The target was a transcriptional regulator from Vibrio, possibly a single domain of it: MNQSILFSDQVTWDDTTEMVEFHAHQSGMLIVCLVSLEKLAQLAYQKEVAKHEAVAIFDSVRFDIEEIAEALIEDESFDEQGKIIIR

The starting design was a 91-residue minibinder: QEEEEEFADADDRAAFRAFYQAFRRYARALLSNPDLSSEEIKRYIYEMKKLLEEFERRFGSFKSPRVKRFKRRLEKLLQFLEQLLQAKRQQ

Structure prediction before any mutation:
């Protein structure tokens, strides 16, 4: 079974969780990933990130976020719904 | 915790960004075409090896953690393609 994790380009704001949603694919399976505003602020070296900035900031630190998500997927650190949560 | 900074040289920033965009195009193509033939997989392997060689030539002397992490991602994609080819040959 292949172990490579590939990320799609789509990034959206999820009002329900107040996080940025992005998607990984492994072995044909879709994995929903979410990253908090606090983590985005940390990665971007900012005090805070507003909702309207979230997708742009995500794109600026996408490389780093994808590495974090990949490590969590490899560790099988899925939540109860099978998602990867980065806080 | 080490700060992540972009390269100071504008040519280095542009070159790194171009390699990252090439990697994303390959990831996108693979996600959109899950039923590649063995010949298509061999072509992607050839192209990824060339990309990795070019990246190493351009950035191989850099000690930046960002360079090291991206090289690892390129290597993982190449490994994925090689495993995919091997799986095709076992069916």
């Amino acid at each position: 079974m292949n172990q490579s994790i590939l990320f799609s380009d789509q990034v959206t704001w999820d009002d329900t969780t107040e996080m940025v949603e992005f998607h990984a694919h492994q072995s044909g399976m879709l994995i929903v990933c979410l990253v908090s505003l606090e983590k985005l602020a940390q990665l971007a070296y900012q005090k805070e990130v507003a909702k309207h900035e979230a997708v742009a900031i995500f794109d600026s630190v996408r490389f780093d976020i994808e590495e974090i998500a990949e490590a969590l997927i490899e560790d099988e650190s899925f939540d109860e719904q099978g998602k990867i949560i980065i806080r | 915790q080490e700060e992540e900074e972009e390269f100071a040289d504008a040519d280095d920033r542009a070159a790194f960004r171009a390699f990252y965009q090439a990697f994303r195009r390959y990831a996108r193509a693979l996600l959109s075409n899950p039923d590649l033939s063995s010949e298509e997989i061999k072509r992607y392997i050839y192209e990824m090896k060339k990309l990795l060689e070019e990246f190493e030539r351009r950035f191989g002397s850099f000690k930046s953690p960002r360079v090291k992490r991206f090289k690892r991602r390129l290597e993982k994609l190449l490994q994925f393609l090689e495993q995919l080819l091997q799986a095709k040959r076992q069916q």

The site combined exposed hydrophobic side chains, chiefly target L6 and F63, with an acidic helical face carrying D64, E66, E67, E70 and E74. From binder helix 2, A27, L30 and L31 gathered around target L6, Y20 lay against F63, and R24 and R28 paired with D9. From binder helix 4, F70 met target F63, F80 rested on N2 and S4, and R66, R69, R73 and K76 formed salt bridges along the acidic face.

All structures, and all effects on binding, were computed rather than measured. Each step made a change to the parent, meaning the best design up to that point.

The first change, R24Y, was predicted to weaken binding. Binder R24 had formed a salt bridge with target D9 while lying against target R62, despite their like charges. Tyrosine removed that repulsion but also the charge that complemented D9, which may have mattered more. The variant could not be placed reliably on the target, and R24 stayed.

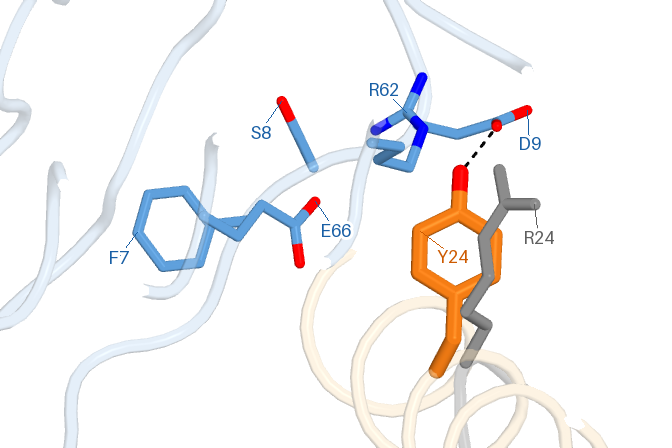
R24Y, with the old side chain in gray, the new one in orange, and target F7, S8, D9, R62 and E66 in blue. Each close-up shows one of several predicted models, with close polar atoms joined by dashes; the text follows the consensus of the predictions, so the two can differ.

R69Q was predicted to be beneficial and gave the new parent. The arginine had been salt-bridged to target E67; glutamine gave up the ion pair but still leaned on that residue, and binder Q79 picked up a contact with target N2. One possibility is that a neutral side chain eased the crowding of positive charge on helix 4.

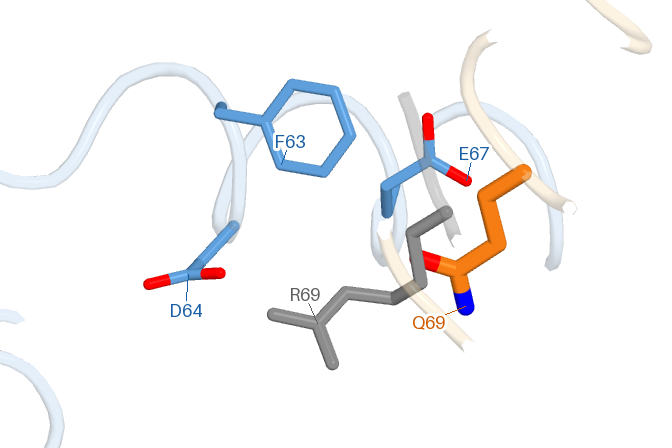
R69Q beside target F63, D64 and E67.

With Y20K, predicted affinity decreased sharply, and the change was dropped. In the parent, binder Y20 covered target R62 and F63 and hydrogen-bonded to E66. No dependable pose emerged for the variant. Lysine could in principle pair with E66, but it probably made a poor substitute for the ring against F63 and brought positive charge close to R62.

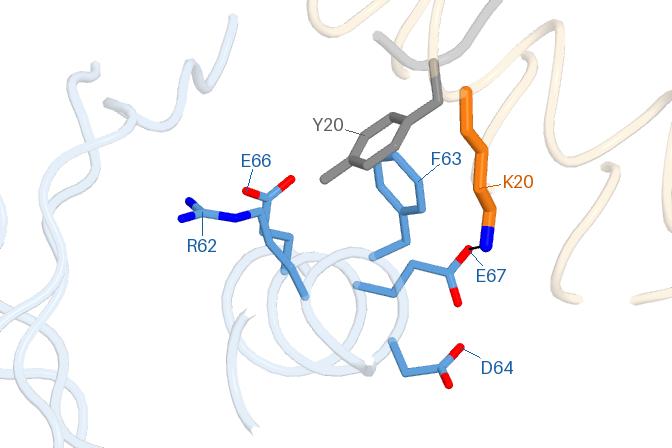
Y20K with target R62, F63, E66 and their neighbours.

The charge reversal R66E was predicted to be deleterious, so the parent stood. Binder R66 had rested on target F63 and paired with D64. The variant's placement was uncertain, but a glutamate here would be expected to turn attraction to D64 into repulsion.

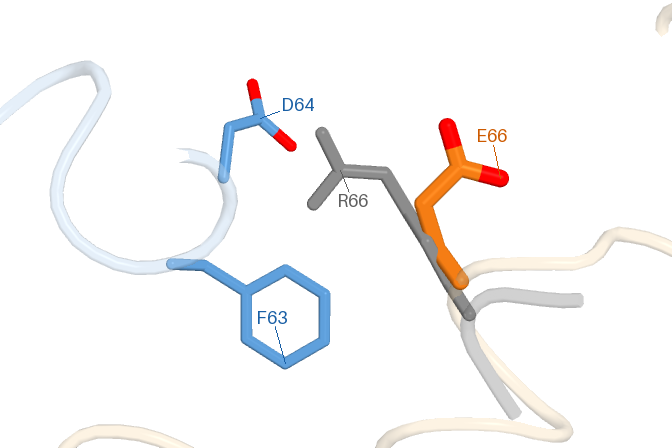
R66E near target F63 and D64.

L77M was predicted to be neutral and was not carried forward. Binder L77 only grazed target S4 and L6, whereas the longer methionine settled against L6. Meanwhile, the contact between binder Q79 and target N2 disappeared, so a gain and a loss may have cancelled.

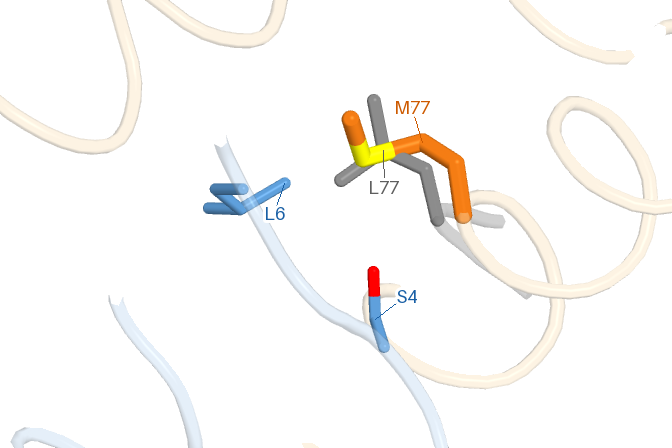
L77M alongside target S4 and L6.

R72F was predicted to weaken binding greatly and was discarded. Binder R72 made only glancing contact with target E67 and E70, and the variant had no well-defined pose, so the contacts do not explain so large an effect. Charges act at a distance, however, and an arginine near these glutamates probably supplied attraction that a nonpolar ring could not.

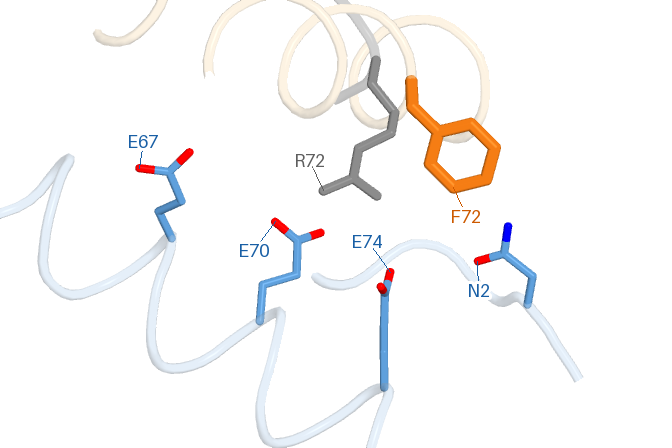
R72F with target N2, E67, E70 and E74.

R24W left predicted affinity about the same, and the parent kept its arginine. The salt bridge to target D9 was lost, and the binder adopted a different pose in which the tryptophan lay against target D9, D59 and R62. Positive charge was therefore not indispensable here. The broad indole may have recovered through packing what the smaller tyrosine ring could not.

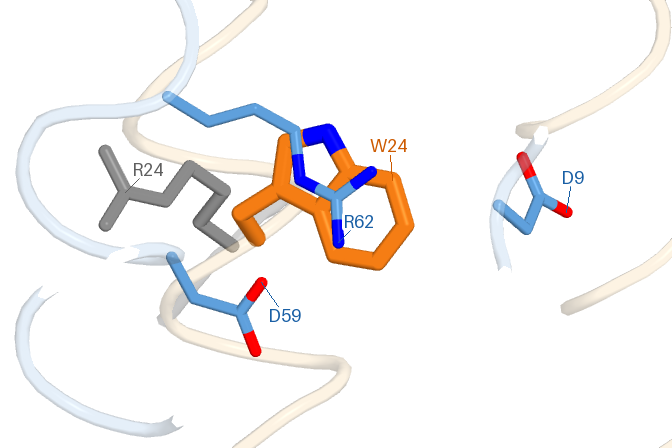
R24W with target D9, D59 and R62, the old binder superimposed on the new pose.

Predicted affinity fell steeply with R73H, which was set aside. In the parent, binder R73 sat among target E66, E67 and E70 and formed salt bridges with each. Histidine is shorter and mostly uncharged at neutral pH, so it presumably could neither span nor compensate this cluster. The modelling found no convincing arrangement for the complex.

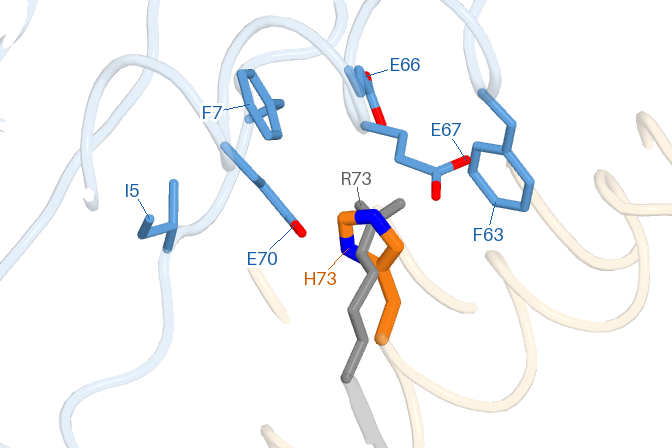
R73H amid target residues including F63, E66, E67 and E70.

F70L was predicted to strengthen binding and joined R69Q in the parent. Leucine packed against target F63 as the phenylalanine had, and binder Q69 now reached F63 as well. The smaller side chain may have let helix 4 fit more closely around the target's ring while keeping the contact hydrophobic.

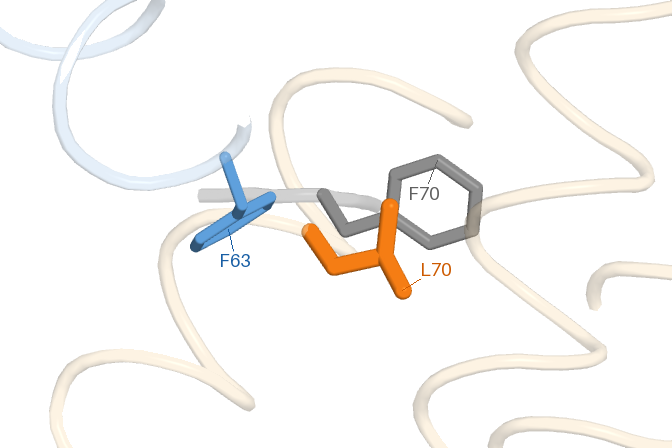
F70L next to target F63.

With E2P, predicted affinity increased, and the change was kept. Binder E2, at the start of helix 1, had no consistent partner. Proline contacted target Y45, V61 and D64, and binder E5 gained a hydrogen bond to Y45. Proline is well tolerated at the beginning of a helix, and either the added packing or the removal of a negative charge near D64 could have helped.

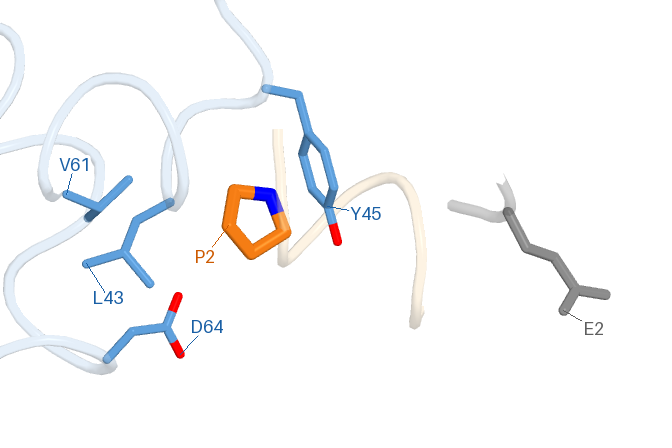
E2P with target L43, Y45, V61 and D64, the old binder overlaid on the new pose.

P65I was predicted to be beneficial and was likewise carried forward. Neither proline nor isoleucine at this helix 4 position made a lasting contact with the target, so the interface offers no explanation. An effect on the binder's own conformation, next to R66, is plausible but conjectural.

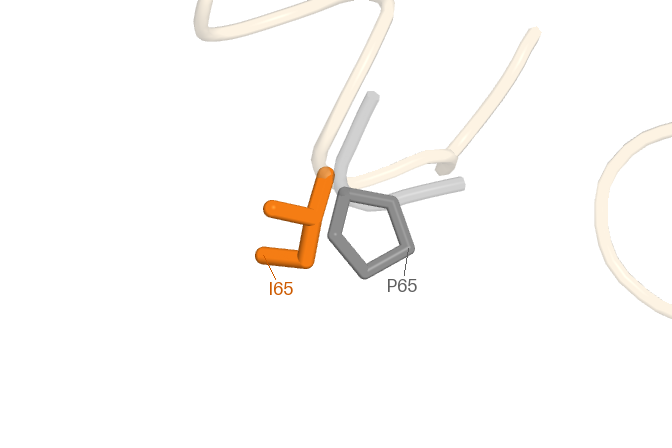
P65I, with no target residue close enough to be drawn.

Q83E made no appreciable difference to predicted affinity, and Q83 remained. The binder's glutamine had just brushed target M1, and glutamate was similarly tenuous against M1 and N2. The position seemed too peripheral for its charge to matter much.

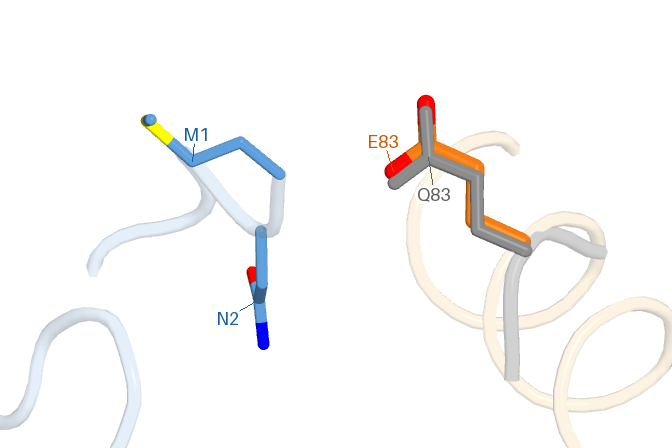
Q83E near target M1 and N2.

A27E was predicted to be neutral and was not adopted. Like the alanine, glutamate contacted target L6, and it added a hydrogen bond to the backbone of F7, while binder R28 gained packing against target D9. However, the carboxylate came close to target E66, binder L30 lost its contact with target L6, and binder R73 lost its salt bridge to target E70. The new interactions apparently only made up for these costs.

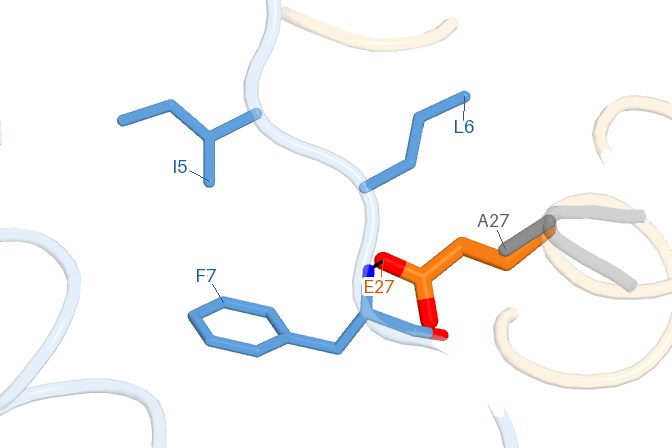
A27E beside target I5, L6 and F7.

Predicted binding was essentially unchanged by Q79D, so the parent stayed as it was. Binder Q79 had touched target N2 in an earlier parent but by now had no steady partner, and aspartate found none either. That fitted a position lying off the edge of the interface.

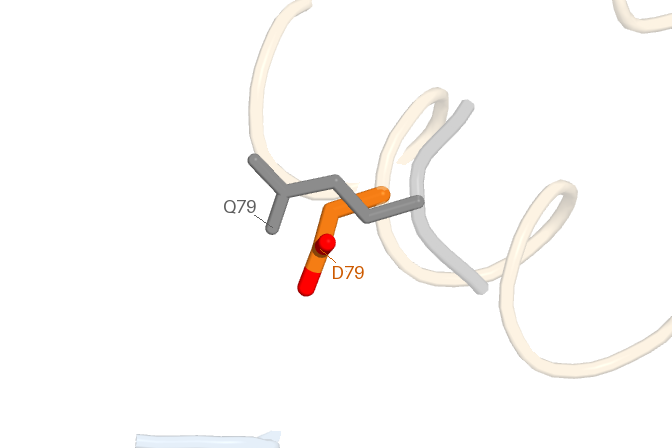
Q79D, with no target residue near enough to show.

F16K was predicted to be strongly deleterious and was rejected. Binder F16 had been part of the group enclosing target F63, and the lysine variant could not be positioned with confidence. As at binder position 20, exchanging an aromatic ring for a charged, flexible chain probably disrupted the hydrophobic surroundings of F63.

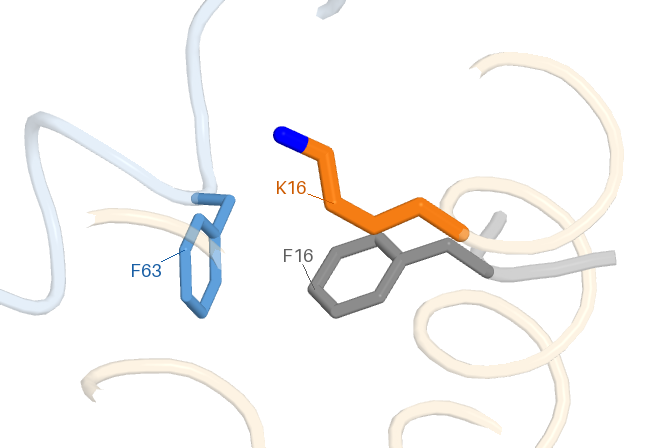
F16K next to target F63.

F80W was predicted to be neutral, and F80 was retained. Either ring rested on target S4, so the larger one found no new partner, and binder L30 lost its contact with target L6. Extra aromatic surface seemed to offer little against this small polar residue.

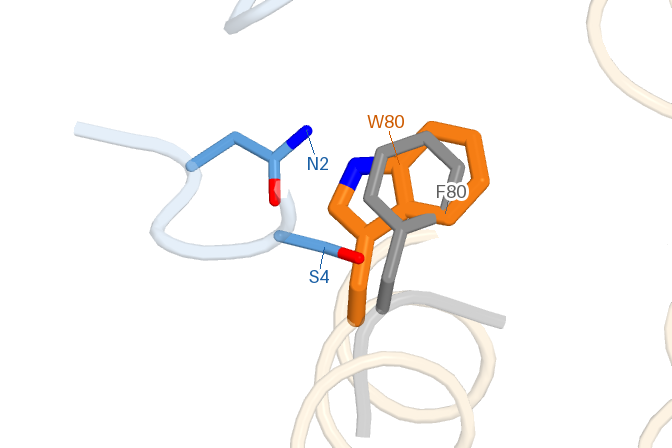
F80W with target N2 and S4.

The best design overall was E2P+P65I+R69Q+F70L, with a confidently modelled interface and far better predicted binding than the start: QPEEEEFADADDRAAFRAFYQAFRRYARALLSNPDLSSEEIKRYIYEMKKLLEEFERRFGSFKSIRVKQLKRRLEKLLQFLEQLLQAKRQQ

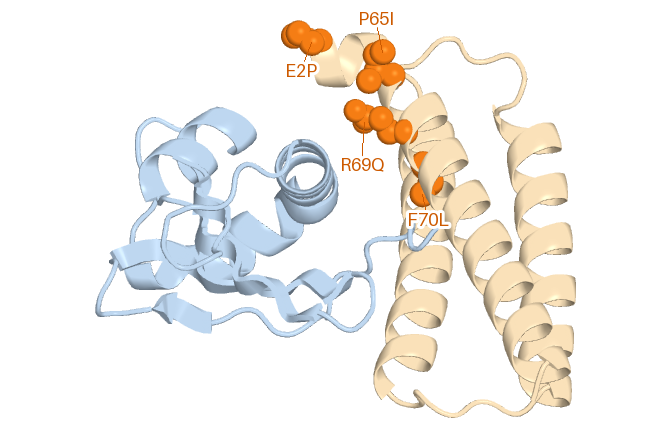
The final complex, with the target in pale blue, the binder in pale orange, and side chains that differ from the start as orange spheres.

Taken together, the predictions favored a binder that enclosed target F63 and matched the acidic face around it. The enclosure came from aromatic F16 and Y20, with Y20 also hydrogen-bonding to target E66, and from R66, Q69 and L70. Leucine was preferred to phenylalanine at binder position 70, and glutamine to arginine at 69, so neither a larger side chain nor an extra salt bridge was automatically an advantage. Arginine was favored at binder position 66, facing target D64, at 73, facing E66, E67 and E70, and at 72, which in the final model joined binder K76 in pairing with target E70 and E74.

On the other side of the site, nonpolar binder A27, L30 and L31 covered target L6 while R24 and R28 paired with target D9, although glutamate at 27 and tryptophan at 24 were tolerated. Proline at binder position 2 and isoleucine at 65 were favored for less certain reasons: neither held a steady contact in the final model, where binder E3 was the residue against target Y45. The changes tried at binder positions 77, 79, 80 and 83 brought no predicted gain. The predictions argued most strongly against lysine in place of the rings at 16 and 20, phenylalanine at 72 and histidine at 73, and they also disfavored an acid at 66 and tyrosine at 24.